# Nanobody design against a DUF465 domain-containing protein

The target is a DUF465 domain-containing protein from unclassified Deltaproteobacteria.

Target sequence: MEQRDLELIEKYGKDDLKLRKLYDEHLDLERQLESYFEKSYLTPQDQLERARLKKMKLKGRDEIEIILSKYRKVEGCRSITPAKQNDRL

Starting nanobody, numbered sequentially rather than by an antibody scheme: QVQLVESGGGLVQAGGSLRLSCAASGASISSFTMTWFRQAPGKEREFVAAVSFGGSDITYLPSVKGRFTISRDNAKNTVYLQMSSLKPEDTAVYYCGGTRGFISRSASGYDYWGQGTQVTVSS

Co-folded model of the target and the binder:
């Protein structure tokens, strides 16, 4: 995640329970996936589970991005930069 | 693998100042919530201060607020605890901790820990 994304999650995640839950789940999925990278051998069942976790991580990442996109627009509306009033973030 | 190493502890007279450092390796702290805890003999580990992964949320134990300052230097991959107006009750082993999650006042909220540095405040 980019630093700007983390700053938005920090700012809005205290009160946006959906954003906070998605971020916490993202961290949990990363921890689970890291355990598979540490194995010297993956059984067929391990490979299937790793693929499932990767799909869940991608989906959660997309959901976070949808929410952050909305907050970027709110941040842009609060900006007092006349030359960029309707600029998309 | 993430490693945290504390330094800067020592013996200091009451009313004195000390700066603790926590050097990180194996990852950039720019995406981490960083914390200081302390443990005095015969007591449980106590939250002292934390700075959030975004850098703008800072929390202190009430008894150290106004005397201690947590800060980070992402370029040096280091977190500091500036301690001033030190009291004998500040005597403890100080531990640096980290997580990518939100600030917690519980030690269980952190994934990485250093080995600690001793601070002793004499009267």
């Amino acid at each position: 995640m980019e630093q700007r994304d983390l700053e938005l999650i920090e700012k809005y995640g205290k009160d946006d329970l959906k954003l906070r839950k998605l971020y916490d789940e993202h961290l949990d999925l990363e921890r689970q996936l890291e355990s598979y990278f540490e194995k010297s051998y993956l059984t067929p069942q391990d490979q299937l589970e790793r693929a499932r976790l990767k799909k869940m991580k991608l989906k959660g990442r997309d959901e976070i991005e949808i929410i952050l996109s909305k907050y970027r627009k709110v941040e842009g509306c609060r900006s007092i930069t006349p030359a960029k009033q309707n600029d998309r973030l | 693998q993430v490693q945290l190493v504390e330094s800067g502890g020592g013996l200091v007279q009451a009313g004195g100042s000390l700066r603790l450092s926590c050097a990180a390796s194996g990852a950039s702290i720019s995406s981490f919530t960083m914390t200081w805890f302390r443990q005095a003999p015969g007591k449980e580990r106590e939250f002292v201060a934390a700075v959030s992964f975004g850098g703008s949320d800072i929390t202190y134990l009430p008894s150290v607020k106004g005397r201690f300052t947590i800060s980070r230097d992402n370029a040096k991959n280091t977190v500091y605890l500036q301690m001033s107006s030190l009291k004998p009750e500040d005597t403890a082993v100080y531990y640096c901790g980290g997580t990518r999650g939100f600030i917690s006042r519980s030690a269980s909220g952190y994934d990485y820990w250093g080995q600690g540095t001793q601070v002793t405040v004499s009267s």

Every structure and every effect on binding described here comes from computation, not experiment.

## Round 1: G54R/S56N

Problem: In the binder's CDR2, G54 and S56 both hydrogen-bond to target E10. What does G54R/S56N do?

Solution: The variant is predicted to bind more tightly and becomes the best design so far. Both positions still bond to target E10. R54 adds a salt bridge to target E7, a hydrogen bond to Q3 and packing against L6, while N56 also bonds to E7. Fuller engagement of this acidic patch probably helps, though neither change is isolated.

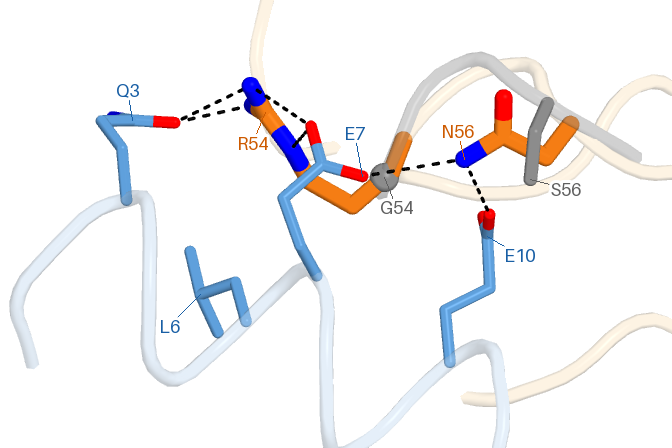
G54R/S56N beside target Q3, L6, E7 and E10, with old side chains gray, new ones orange and target residues blue. Each close-up shows one of several predicted models, with close polar atoms joined by dashes; the discussion ignores those that don't recur across predictions.

## Round 2: D57Y/F102V

Problem: Binder D57 forms a salt bridge with target K14, close to the like charge of E10. In CDR3, F102 rests against target I9, G13, R20 and Y23. How does D57Y/F102V fare?

Solution: It underperforms badly in silico, and no reliable binding arrangement emerges. Losing the charge pair or shrinking the aromatic side chain could each be responsible.

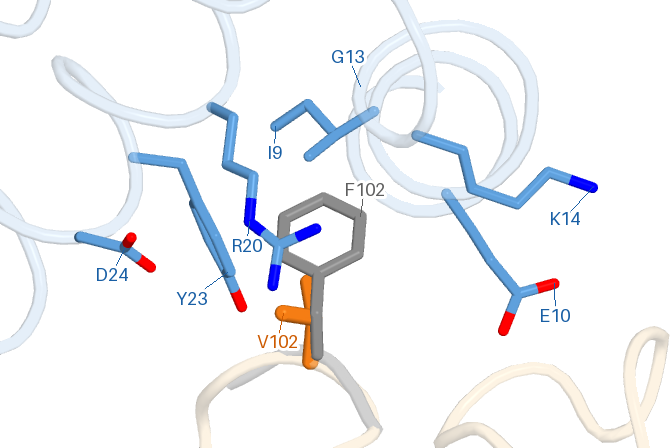
F102V overlaid on the earlier pose, near target I9, G13, R20 and Y23.

## Round 3: R54S

Problem: Binder R54 reaches target Q3, L6, E7 and E10. What happens with serine there?

Solution: Weaker binding is predicted. S54 hydrogen-bonds to target E10 but loses the E7 salt bridge and the Q3 and L6 contacts, and neighbouring binder F53 loses some of its hold. Arginine's reach and charge seem to matter.

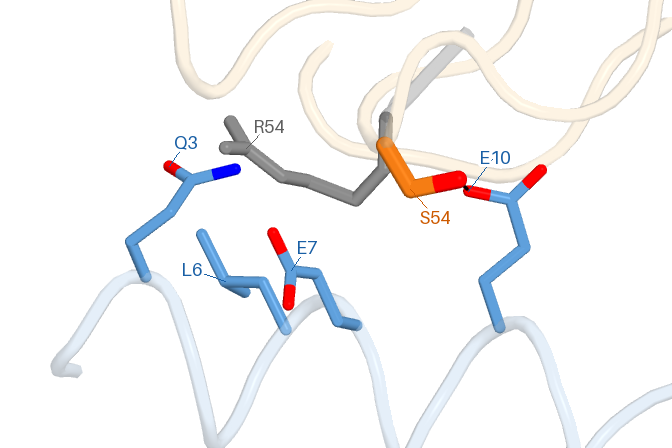
R54S with target Q3, L6, E7 and E10.

## Round 4: R54K/D57G

Problem: Binder R54 pairs with target E7, and binder D57 with target K14. What follows from R54K/D57G?

Solution: The pair is expected to hurt greatly, and the binder cannot be placed with confidence. Lysine keeps the charge but lacks arginine's broad hydrogen-bonding tip, while glycine cannot form a salt bridge. Either might explain the loss.

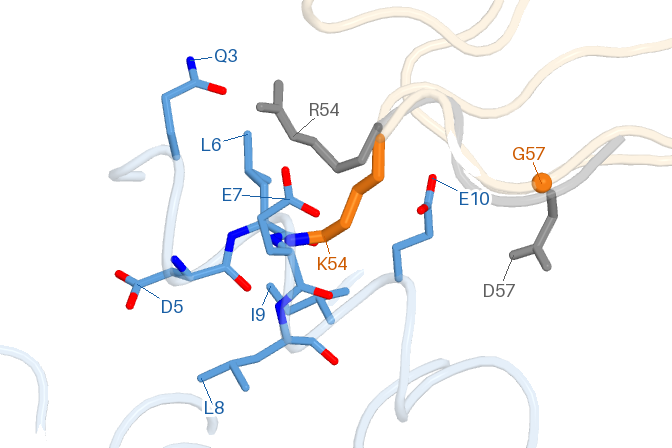
R54K/D57G overlaid on the earlier pose, near target Q3, L6, E7 and E10.

## Round 5: S52G

Problem: Binder S52 sits against target E10 and hydrogen-bonds to it. What does removing its side chain do?

Solution: S52G is predicted to bind far more weakly. Glycine only grazes target E10 and the hydrogen bond is gone, suggesting that the small serine hydroxyl is an important anchor.

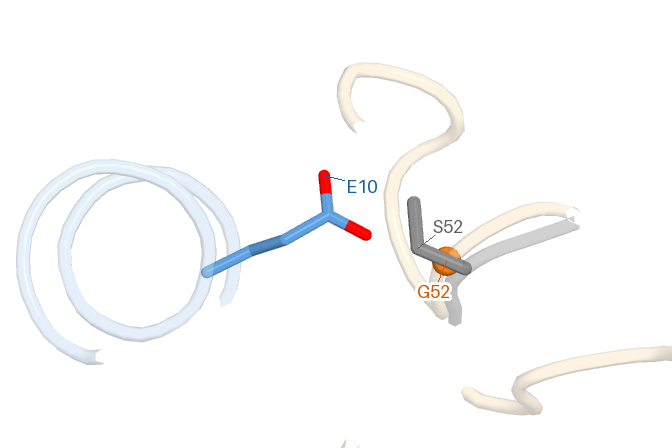
S52G beside target E10.

## Round 6: S31T/S52N

Problem: Binder S31, in CDR1, just brushes target L6, while binder S52 bonds to target E10. How does S31T/S52N compare?

Solution: It falls far short of the best design so far in silico, with no dependable model of the complex. Asparagine may fit poorly beside target E10, but this round cannot separate the changes.

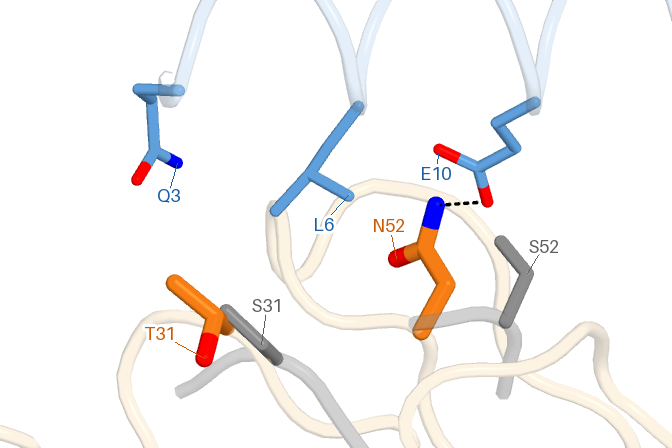
S31T/S52N with target Q3, L6 and E10.

## Round 7: F102R

Problem: Binder F102 lies against target I9, G13, R20 and Y23. What is the effect of arginine here?

Solution: Much weaker binding is predicted, and the binder's position becomes uncertain. A positive group probably suits neither the nonpolar surface around target I9 nor nearby target R20.

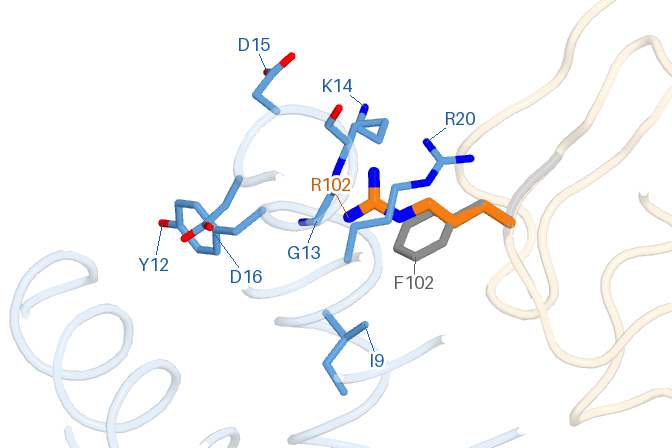
F102R overlaid on the earlier pose, near target I9, G13, K14 and R20.

## Round 8: R54K/G55H

Problem: Binder R54 forms a salt bridge with target E7, and both it and G55 make backbone hydrogen bonds to target E10. What does R54K/G55H do?

Solution: This variant underperforms severely in silico and yields no trustworthy contacts. Histidine might distort a turn that relies on glycine's flexibility, although the lysine could also be responsible.

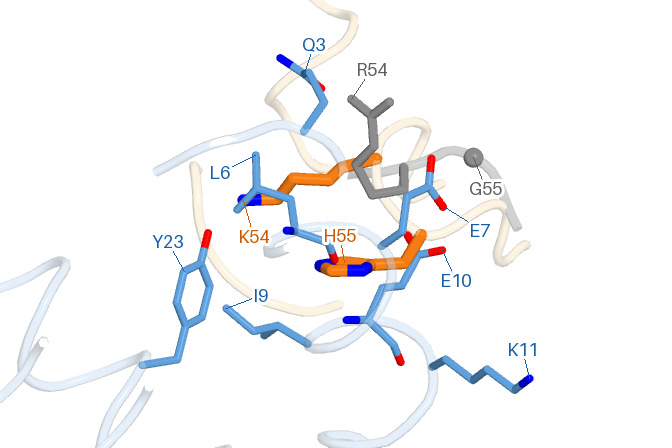
R54K/G55H overlaid on the earlier pose, near target L6, E7, E10 and K11.

## Round 9: F102M

Problem: The ring of binder F102 meets target I9, G13, R20 and Y23. How does methionine, also hydrophobic, compare?

Solution: F102M is expected to hurt substantially. No convincing complex is modelled, so hydrophobicity alone appears insufficient. The site may need a flat, rigid ring.

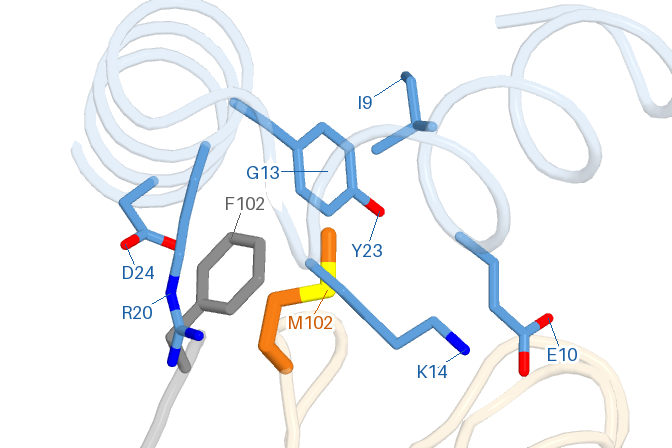
F102M among target I9, G13, R20 and Y23.

## Round 10: S31D/R100K

Problem: Binder S31 lightly touches target L6. Binder R100 lies against target L27 and makes a backbone hydrogen bond to Y23. What comes of S31D/R100K?

Solution: The design is predicted to bind much more weakly, with no settled placement. Aspartate may be unwelcome beside a leucine, or lysine may not reproduce arginine's packing.

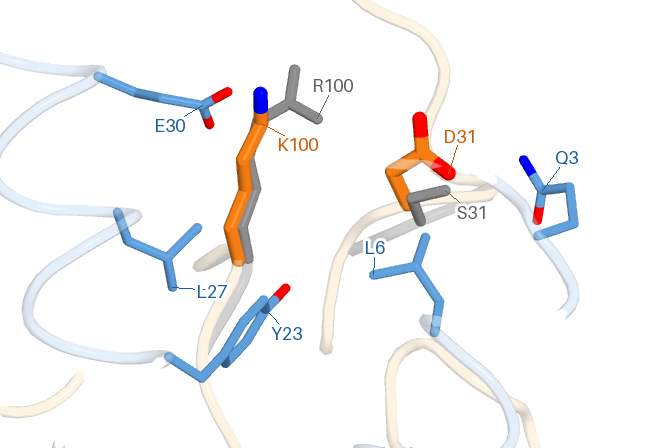
S31D/R100K overlaid on the earlier pose, near target L6, Y23, L27 and E30.

## Round 11: S52L/R54T

Problem: Binder S52 bonds to target E10, and binder R54 pairs with target E7. How does S52L/R54T perform?

Solution: It underperforms by a wide margin in silico, and its contacts cannot be read reliably. Leucine lacks the hydroxyl and threonine lacks the charge, so the hold on both glutamates plausibly suffers.

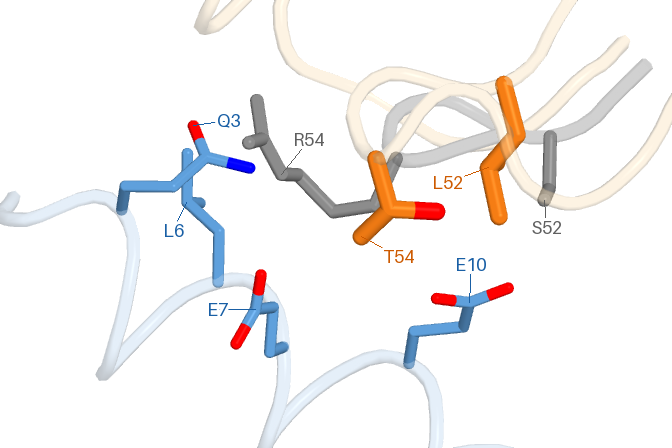
S52L/R54T with target Q3, L6, E7 and E10.

## Round 12: F102Y

Problem: Binder F102 contacts target I9, G13, R20 and Y23. What happens when its ring gains a hydroxyl?

Solution: Far weaker binding is predicted, without a well-defined complex. An aromatic ring is evidently not enough either. The hydroxyl may crowd the site or be buried without a partner.

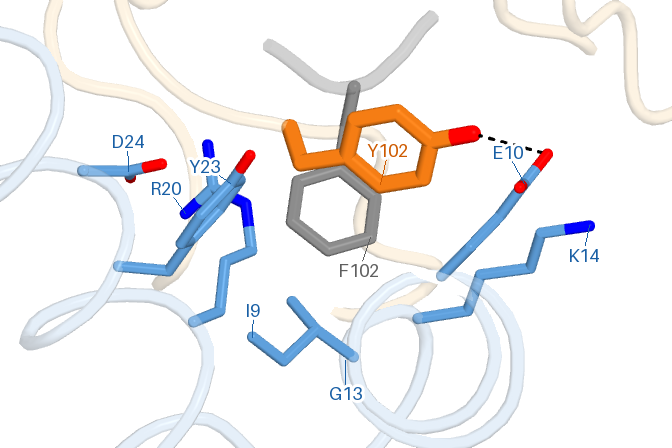
F102Y among target I9, G13, R20 and Y23.

## Round 13: S31L/F53A

Problem: Binder S31 grazes target L6, while binder F53 covers target L6, I9, E10 and Y23. What does S31L/F53A do?

Solution: Together the changes are expected to hurt heavily, and no reliable placement is found. Removing the broadly packed F53 ring is the likelier cause, leaving leucine's own effect unknown.

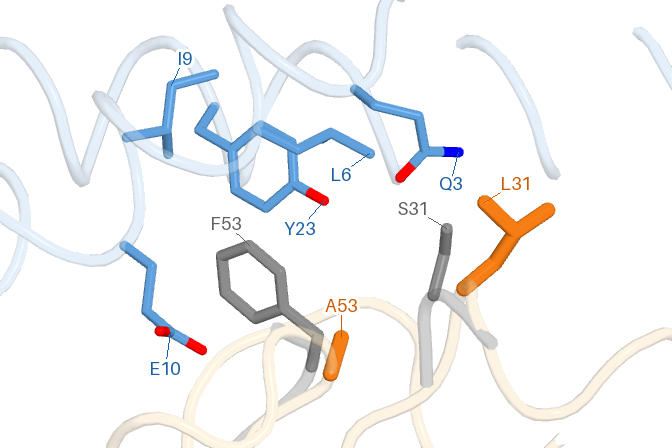
S31L/F53A overlaid on the earlier pose, near target L6, I9, E10 and Y23.

## Round 14: S52N

Problem: Binder S52 hydrogen-bonds to target E10. How does asparagine fare as the only change?

Solution: S52N is predicted to bind far more weakly, and the complex is uncertain. This change could therefore account for round 6 by itself. Asparagine can donate hydrogen bonds, so its size or geometry is probably the obstacle.

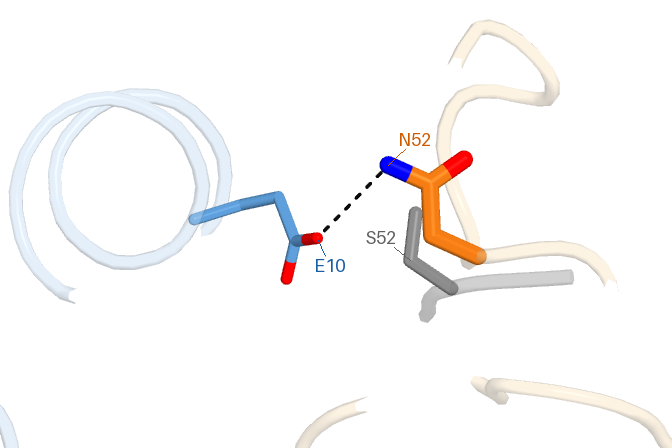
S52N beside target E10.

## Round 15: S31I/R105T

Problem: Binder S31 scarcely reaches target L6, and binder R105 has no consistent target contact. What follows from S31I/R105T?

Solution: The variant outperforms the best design so far in silico, and both changes are carried forward. I31 now packs against target L6, a plausible hydrophobic gain. T105 makes no steady contact either, but an indirect contribution cannot be excluded.

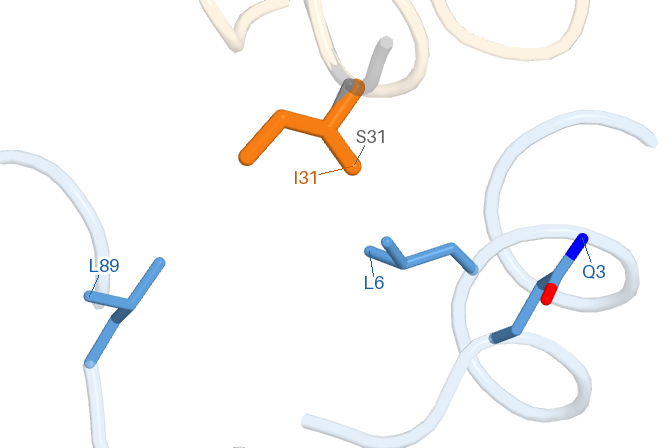
S31I with target Q3, L6 and L89.

## Round 16: F53N/R54K

Problem: Binder F53 lies against target L6, I9, E10 and Y23, and binder R54 pairs with target E7. How does F53N/R54K fare?

Solution: It is expected to hurt sharply, leaving no credible arrangement to inspect. Polar asparagine is probably a poor substitute for the ring. R54K has again come with another change, so its own cost is unresolved.

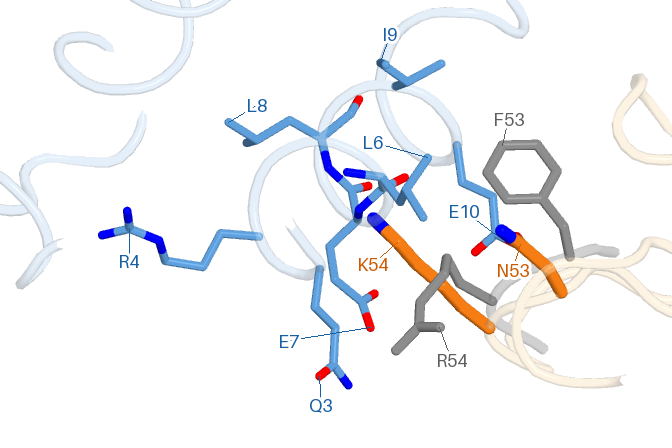
F53N/R54K overlaid on the earlier pose, near target L6, E7, I9 and E10.

## Round 17: G101R

Problem: Binder G101, in CDR3, only skims target Y23 and L27. What does arginine do here?

Solution: G101R is predicted to bind more tightly and joins the best design so far. R101 forms salt bridges with target D24 and D28, bonds to the D24 backbone and lies against L27. Binder F102 also gains packing against target E10 and K14. These additions apparently outweigh the nearby positive charge of target R31.

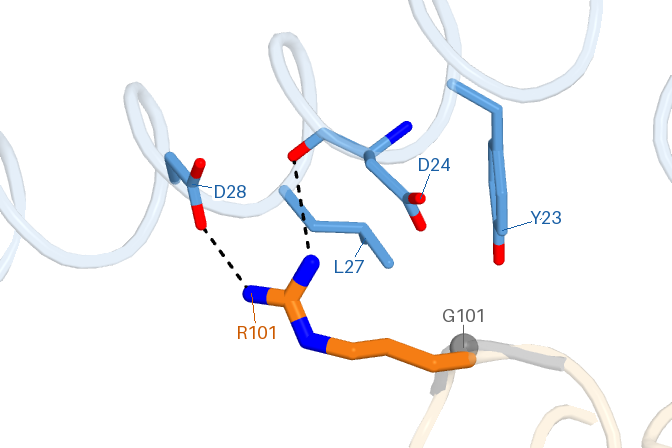
G101R with target Y23, D24, L27 and D28.

## Round 18: S52V/D111K

Problem: Binder S52 bonds to target E10, and binder D111 forms a salt bridge with target R31. What is the effect of S52V/D111K?

Solution: In silico it underperforms greatly, and the binder has no clear position. Valine's side chain cannot hydrogen-bond, and lysine could repel target R31. Either or both may be responsible.

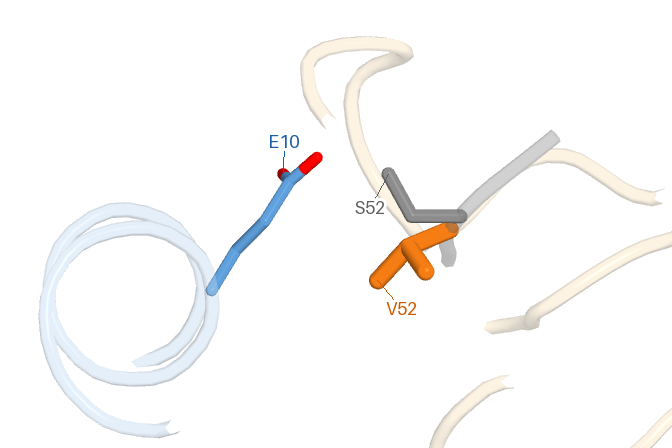
S52V beside target E10.

## Round 19: R54G/I103L

Problem: Binder R54 lies along target Q3, L6, E7 and E10, while binder I103 brushes target R20. How does R54G/I103L compare?

Solution: It is predicted to bind more weakly. G54 keeps only glancing contacts and loses the salt bridge to target E7, while L103 makes no steady contact. Together with round 3, this points to the missing arginine, though I103L may contribute.

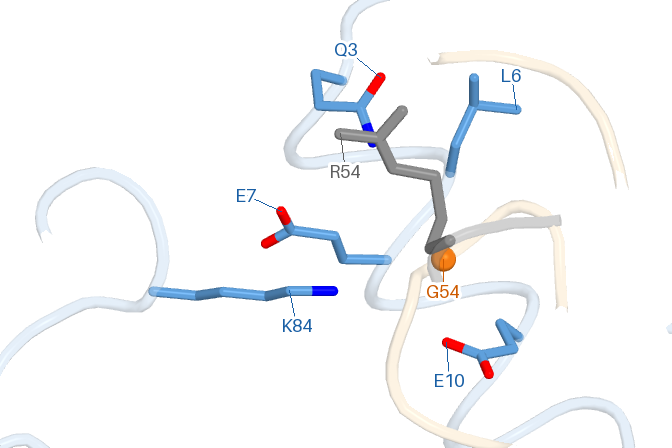
R54G with target Q3, L6, E7 and E10.

## The design with S31I/G54R/S56N/G101R/R105T

The best design overall comes from round 17 and includes the changes from rounds 1 and 15. It far outperforms the starting nanobody in silico, and its interface is modelled with confidence.

Final sequence: QVQLVESGGGLVQAGGSLRLSCAASGASISIFTMTWFRQAPGKEREFVAAVSFRGNDITYLPSVKGRFTISRDNAKNTVYLQMSSLKPEDTAVYYCGGTRRFISTSASGYDYWGQGTQVTVSS

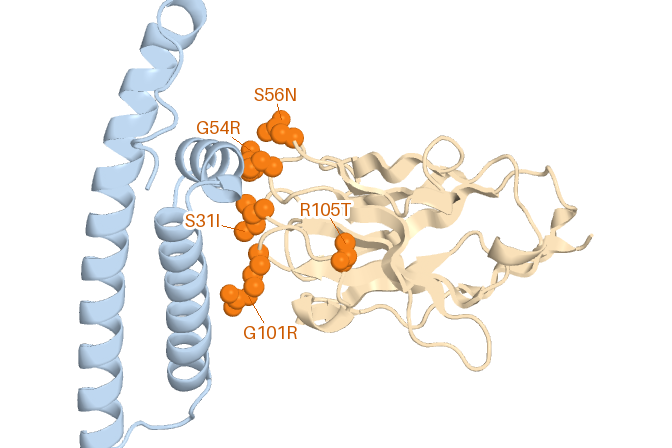
The whole final complex, with the target pale blue, the binder pale orange and side chains that differ from the start as orange spheres.

## What this target wants from a binder

The predictions favor a CDR2 that closes around target E10, using the side chains of binder S52 and N56 and backbone hydrogen bonds from positions 53 to 56. Position 52 appears to need serine's small hydroxyl, since both glycine and asparagine are very costly alone.

They also favor nonpolar packing on the target's helices. Binder F53 and F102 share target I9 and Y23, and binder I31 meets target L6. The evidence is clearest at position 102, where even methionine and tyrosine cannot replace phenylalanine. Support for F53 and I31 comes from paired changes.

Around this core, the modelled interface matches charges. Binder R54 reaches target E7, and binder R101 reaches target D24 and D28, each supported by a single change. Binder D57, R100 and D111 pair with target K14, E30 and R31 respectively, though none is tested alone.

The predictions argue against resizing binder S52, replacing either phenylalanine or shortening R54, and against assuming that a similar side chain is a safe substitute. They favor keeping the core and extending small residues around it toward complementary target side chains.